Scientist: The target is an Xre-family antitoxin from a Roseibium toxin-antitoxin system, possibly just one domain: MNFSDLEELWDTLTEARTRTRPEREQQILDKVEKFDSIHLLEDLLEQHFQTTSIKDISETDFDAATTLAWILIRRLRKSESGSVH

The starting binder is an antibody Fv: VH: DVQLQESGPSLVKPSQTLSLTCSVTGDSVEKNGWSWIRKFPGNRLEYMGYVNSRGRASYNPSLKSRISITRDTSKNQYYLDLNSVTTEDTATYYCANANGQYWGQGTLVTVSA VL: DIVLTQSPATLSVTPGNSVSLSCRASQSIIYFLHWYQQKSHESPRLLIKYASTRLSGIPSRFRGRGRGTRFRLSINSVETEDFGMYFCQQRKSTSPTFGGGTKLEIK

The two are predicted to dock like this:
Amino acid sequence: MNFSDLEELWDTLTEARTRTRPEREQQILDKVEKFDSIHLLEDLLEQHFQTTSIKDISETDFDAATTLAWILIRRLRKSESGSVH
Amino acid sequence: DVQLQESGPSLVKPSQTLSLTCSVTGDSVEKNGWSWIRKFPGNRLEYMGYVNSRGRASYNPSLKSRISITRDTSKNQYYLDLNSVTTEDTATYYCANANGQYWGQGTLVTVSA
Amino acid sequence: DIVLTQSPATLSVTPGNSVSLSCRASQSIIYFLHWYQQKSHESPRLLIKYASTRLSGIPSRFRGRGRGTRFRLSINSVETEDFGMYFCQQRKSTSPTFGGGTKLEIK
Repeated sequence: MNFSDLEELWDTLTEARTRTRPEREQQILDKVEKFDSIHLLEDLLEQHFQTTSIKDISETDFDAATTLAWILIRRLRKSESGSVH
Repeated sequence: DVQLQESGPSLVKPSQTLSLTCSVTGDSVEKNGWSWIRKFPGNRLEYMGYVNSRGRASYNPSLKSRISITRDTSKNQYYLDLNSVTTEDTATYYCANANGQYWGQGTLVTVSA
Repeated sequence: DIVLTQSPATLSVTPGNSVSLSCRASQSIIYFLHWYQQKSHESPRLLIKYASTRLSGIPSRFRGRGRGTRFRLSINSVETEDFGMYFCQQRKSTSPTFGGGTKLEIK
């Protein structure tokens, strides 16, 4: 991951933190659904937080959960635009 | 609250399959993810893999050709099978929940001729 | 694979003194680093998740910090029950890895 990728991730997270928790949850769900990848988010959340639902993530874990989710979303976006599939 | 207990043989011969059981109380194997970790002589820890709440497993790439993690939700248990063992598989084996908060006591498995 | 390098391998300390344990990652793991304690004849115990968040019941003398590739676990005023092995673990990748451990022993 280059400097530009890390900067974009941090910008995304910073902007997301200006929103309410329900808005942050819905934004993530909408993005993952757009890539038909809800099962990847569920696997990620279960492995790290013992739940498949972002709504059930504890307050202390929520920042970590959203960070991992946005890393996934960025990977999905790059895979779709990277032309190899 | 949540308790995990490993069981299985303490001695396995080279080329055989190492088979272990983790019995879970205080939580449902069906609802959560569950992992296996081992500790080699010399205090090196290795994450082996896990099985998720849908019964799907994910494995450490170094073990992928010979590892299987499965579950039996009616018995509230999950299992490790490690094929074609060598003496390098001698370790203490732990079951744990996926986020690493709850661990079993560990069981030493020695692989020796 | 993400390699975690812990140093020192062994740390001798007199109870009441403070120590700092180091964990370095071969690539950025952001803050997805956890600290475990393992005493003789016991299972690993998760102390700190996400670099700095203590689990319930963990004494405040344990403090984690770091981001990126460099992480530390501090123990202020070491107590006799603190002696044992300490492992860092990364969980950024789909296959978590552990550091080689630091043994904390009485001086």

Where does it sit?

Colleague: On a mostly helical surface, with the heavy chain around target D43, E46 and Q47, and the light chain around D63, A64 and L68. Every structure and binding outcome here is computed, not measured. Binder residues carry H: or L:, target residues have no prefix, and numbering is sequential along each chain.

Scientist: L:Y50 in CDR-L2 rests against F49 and A64. Would L:Y50→F be predicted to mature affinity?

Colleague: Yes, it would, and it becomes the incumbent. Phenylalanine keeps both contacts, so this nonpolar patch probably suits a ring without the hydroxyl.

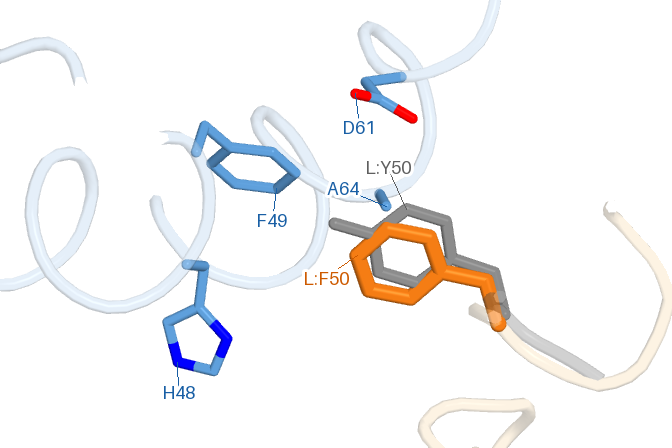
L:Y50→F near H48, F49, D61 and A64, with the old side chain gray, the new one orange and target residues blue. These views use one predicted model apiece and draw its polar contacts as dashes; a bond that most other predictions lack is treated as absent in the text.

Scientist: L:R91 in CDR-L3 hydrogen-bonds to the Q47 backbone. Which way does predicted binding move with L:R91→Q?

Colleague: Downward. Glutamine lies against H48 and makes a backbone hydrogen bond to it, but loses the Q47 bond, perhaps lacking arginine's reach.

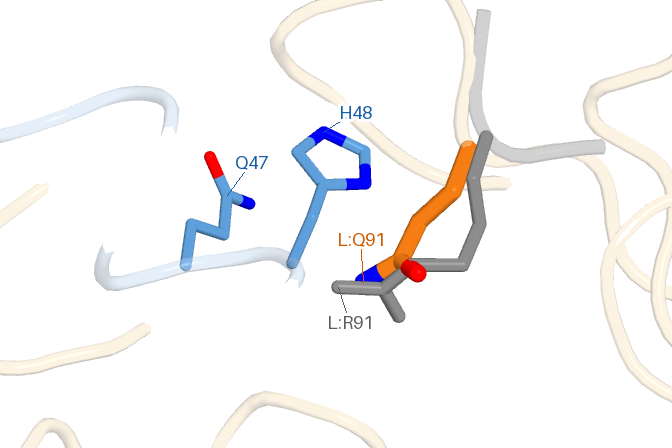
L:R91→Q with target Q47 and H48.

Scientist: H:N52 in CDR-H2 hydrogen-bonds to D43. Can I order H:N52→S without worrying about losing binding?

Colleague: Yes, binding is predicted to improve, so this mutation is carried forward too. Serine only grazes D43 and E46, but H:Y50 gains a hydrogen bond to E46 as H:G33 loses one. H:N99 also reaches H48, and L:Q27 bonds to M1. The smaller residue may let the interface resettle.

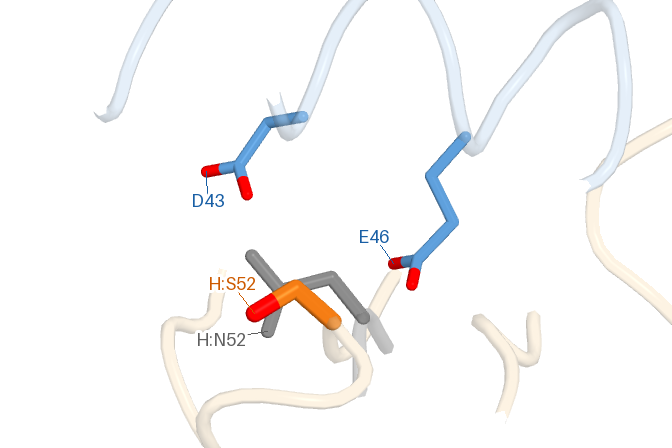
H:N52→S with target D43 and E46.

Scientist: Next door, H:S53 hydrogen-bonds to E46 through both backbone and side chain. Is modelled binding diminished in the H:S53→E variant?

Colleague: Yes, diminished. Glutamate keeps the backbone bond and touches T52, but replaces the hydroxyl's bond with a negative charge beside E46, which likely repels it.

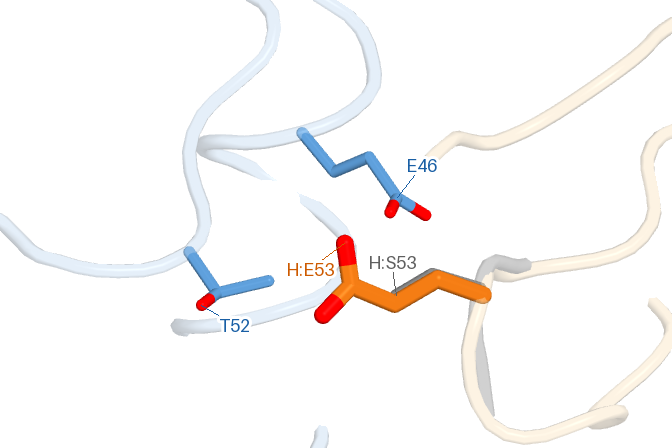
H:S53→E with target E46 and T52.

Scientist: H:N99 in CDR-H3 touches H48, hydrogen-bonds to Q50 and pairs backbones with Q47. Tell me plainly whether H:N99→M helps or harms.

Colleague: Neither, really, in the predictions, so the incumbent stays. Methionine loses both hydrogen bonds but lies against H48 and Q50, which may be enough.

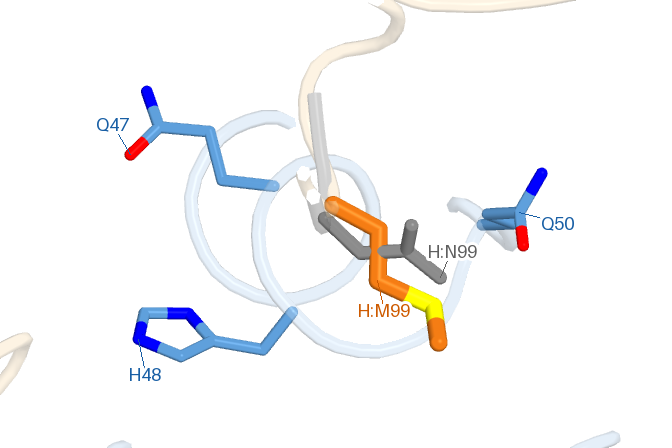
H:N99→M with target Q47, H48 and Q50.

Scientist: L:Y31 in CDR-L1 hydrogen-bonds to D63 and the A64 backbone, and leans on A64. What is the expected outcome of L:Y31→K?

Colleague: Probably diminished binding. Lysine forms a salt bridge with D63 and still touches A64, but the bond to its backbone goes. Charge pairing apparently cannot replace tyrosine's fit.

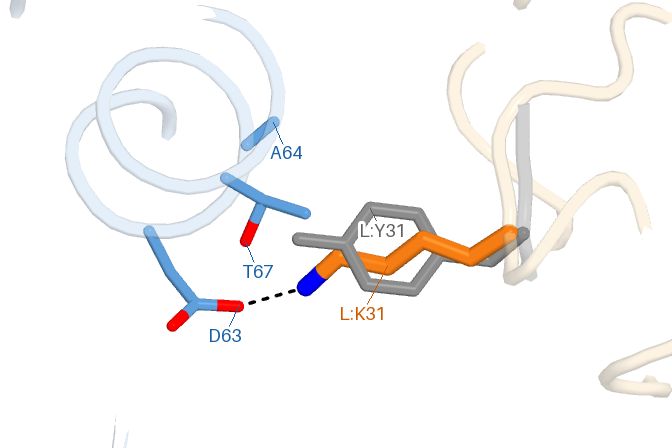
L:Y31→K with target D63, A64 and T67.

Scientist: The incumbent's L:F50 contacts F49 and A64. Would L:F50→L count as affinity-maturing?

Colleague: No, predicted affinity stays flat. Leucine keeps A64 but loses F49, and H:N99 loses some contacts too. A nonpolar group against A64 may be sufficient, and phenylalanine stays.

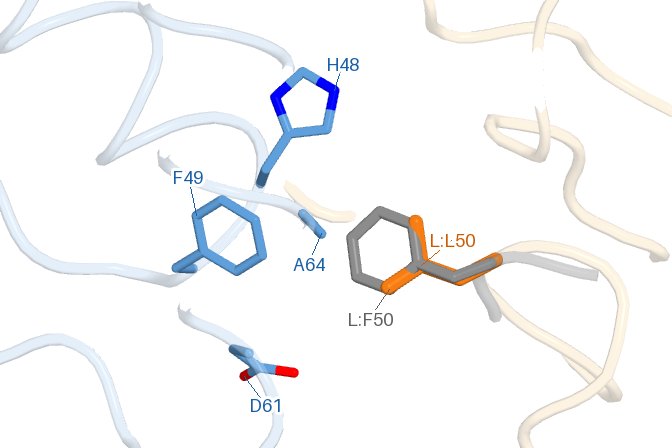
L:F50→L with target H48, F49, D61 and A64.

Scientist: Back to H:N99, with its contacts to Q47, H48 and Q50. In which direction does H:N99→P shift binding?

Colleague: No real shift is predicted. Like methionine, proline touches H48 and Q50 without the hydrogen bonds, suggesting those are dispensable. Asparagine remains.

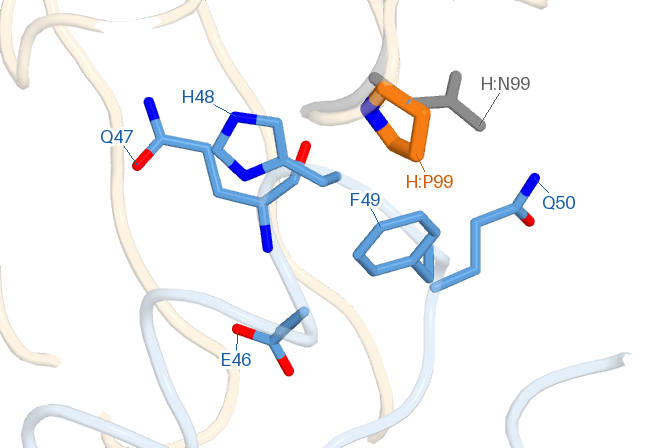
H:N99→P with the target stretch from E46 to Q50.

Scientist: L:Y31 still bonds to D63 and A64. Can I order L:Y31→H without risking binding?

Colleague: No, predicted binding drops sharply. Histidine loses both bonds and hardly reaches A64, while L:Q27 and L:K92 let go of M1. The smaller ring seems unable to span the gap.

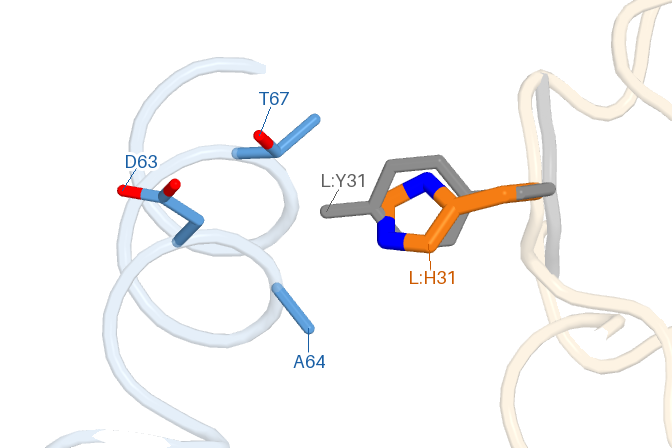
L:Y31→H with target D63, A64 and T67.

Scientist: L:Q27 in CDR-L1 hydrogen-bonds to the M1 backbone. Is binding diminished in the L:Q27→F variant?

Colleague: No, it is predicted to be about the same, and glutamine stays. Phenylalanine just brushes M1, so that bond to the target's tip probably contributes little.

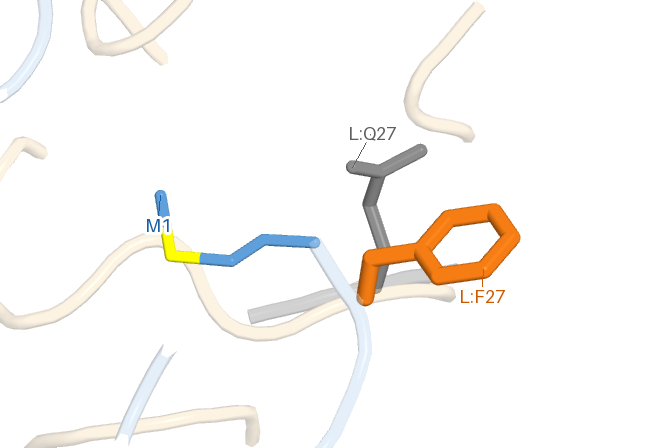
L:Q27→F with target M1.

Scientist: H:G33 in CDR-H1 now has only glancing contact with E46. Does H:G33→R help or harm?

Colleague: It harms predicted binding greatly. Arginine gains a salt bridge with E46 and presses on Q47, but H:Y50 loses both residues, and H:R54 replaces H:R56 in pairing with D43. Its bulk likely displaces its neighbors.

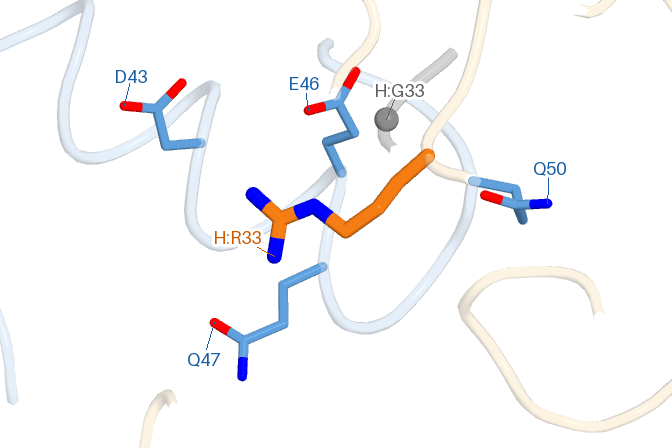
H:G33→R with target D43, E46, Q47 and Q50.

Scientist: H:A98 in CDR-H3 sits against Q47. What should I expect from H:A98→H?

Colleague: Probably much weaker binding. Histidine contacts Q50 instead and the modelled pose shifts. Despite new contacts elsewhere, H:Y50 loses its bond to E46 and H:N99 its bond to Q47. There seems to be too little room for a ring.

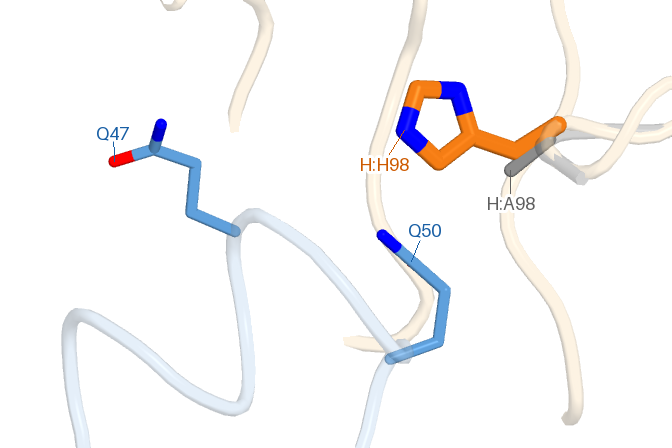
H:A98→H with target Q47 and Q50, the old binder overlaid on the new pose.

Scientist: H:Y50 in CDR-H2 bonds to E46 and rests on Q47. Would H:Y50→S mature affinity?

Colleague: No, computed affinity is about level, so tyrosine stays. Serine makes no consistent target contact, and the contacts don't explain why that costs nothing. It does suggest that losing this tyrosine's contacts cannot alone account for the previous two drops.

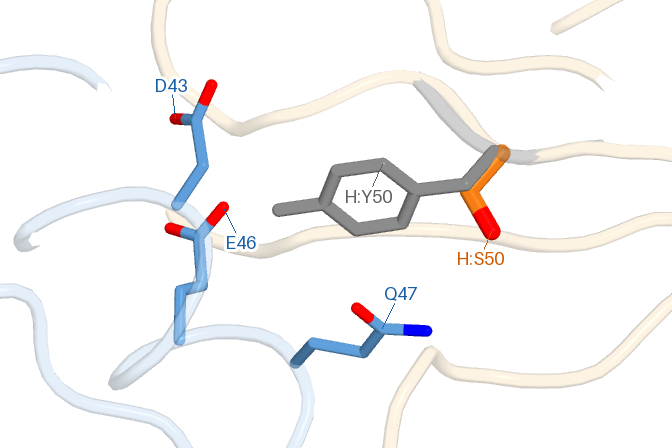
H:Y50→S with target D43, E46 and Q47.

Scientist: Take L:Y31 again, bonded to D63 and A64. Which way does binding go with L:Y31→F?

Colleague: Downward, in the model. Phenylalanine lies against A64 and T67 but makes neither hydrogen bond. Only the hydroxyl is removed, so it probably matters here, unlike at L:Y50.

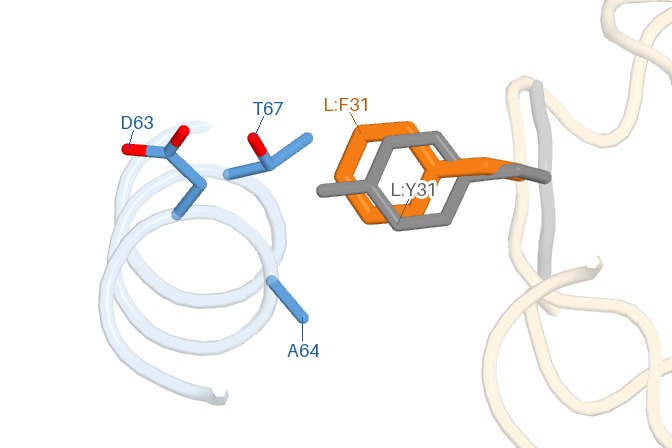
L:Y31→F with target D63, A64 and T67.

Scientist: H:S53 has its backbone and side-chain bonds to E46. Can I safely order H:S53→L?

Colleague: No, binding is expected to fall steeply. Leucine touches E46 and T52 but loses both bonds, and although H:G33 regains one to E46, L:R91 loses its hold on Q47. Since uncharged leucine also loses out, serine's small size and hydroxyl probably count beyond simply avoiding repulsion.

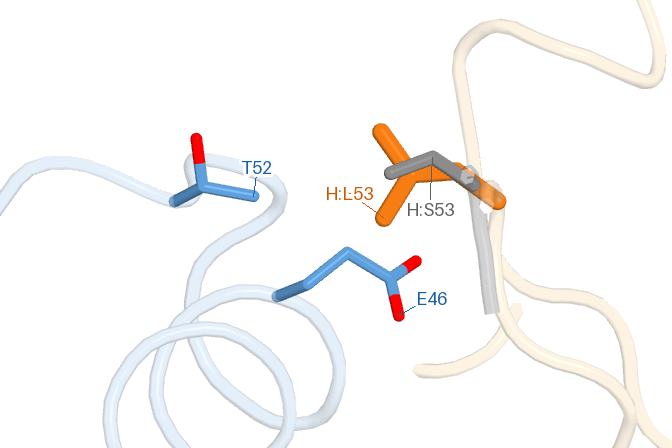
H:S53→L with target E46 and T52.

Scientist: L:K92 in CDR-L3 lies against M1. Is binding diminished in the L:K92→I variant?

Colleague: No, it is predicted to be enhanced, making this the incumbent. Isoleucine settles against I71, and L:S28 pairs backbones with M1, though H:N99 loses touch with H48. A branched nonpolar side chain plausibly suits the hydrophobic I71.

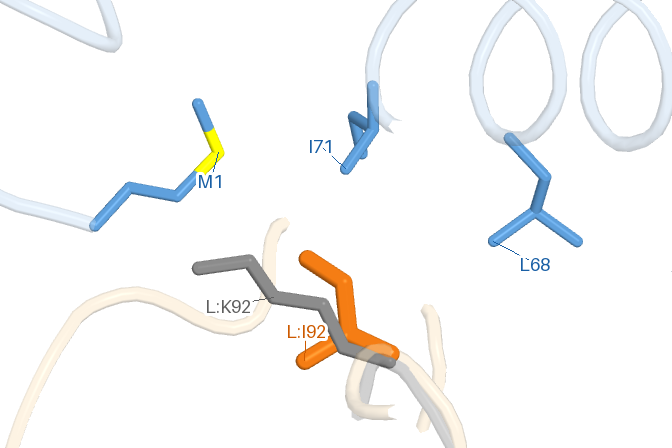
L:K92→I with target M1, L68 and I71.

Scientist: Which design is best overall?

Colleague: The one carrying L:Y50→F/H:N52→S/L:K92→I. Its predicted binding is far better than the start's, and its interface is modelled with confidence: VH: DVQLQESGPSLVKPSQTLSLTCSVTGDSVEKNGWSWIRKFPGNRLEYMGYVSSRGRASYNPSLKSRISITRDTSKNQYYLDLNSVTTEDTATYYCANANGQYWGQGTLVTVSA VL: DIVLTQSPATLSVTPGNSVSLSCRASQSIIYFLHWYQQKSHESPRLLIKFASTRLSGIPSRFRGRGRGTRFRLSINSVETEDFGMYFCQQRISTSPTFGGGTKLEIK

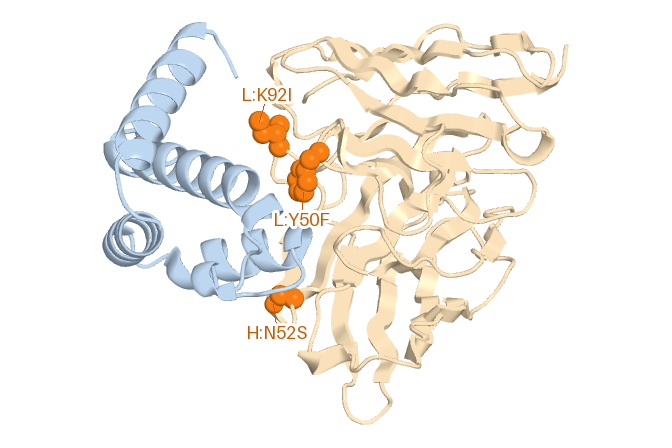
The final complex, with the target pale blue, the binder pale orange and side chains differing from the start as orange spheres.

Scientist: So what does this target want from a binder?

Colleague: Around E46 and Q47, the predictions favor small residues: serine at H:52, a hydrogen-bonding serine at H:53, glycine at H:33 and alanine at H:98. They also favor L:R91 reaching the Q47 backbone. H:R56 pairs with E42 and D43, though no variant tests it.

Across the light chain's patch, they favor tyrosine at L:31 for D63 and A64, phenylalanine or leucine at L:50, and isoleucine at L:92 against I71. L:F32, also untested, covers A64, T67 and L68. H:Y50, H:N99 and L:Q27 tolerate the substitutions tried.

They argue against bulk at H:33, H:53 or H:98, a negative charge beside E46, and giving up the L:Y31 hydroxyl. A new salt bridge is no guarantee of better predicted binding when it disturbs the fit.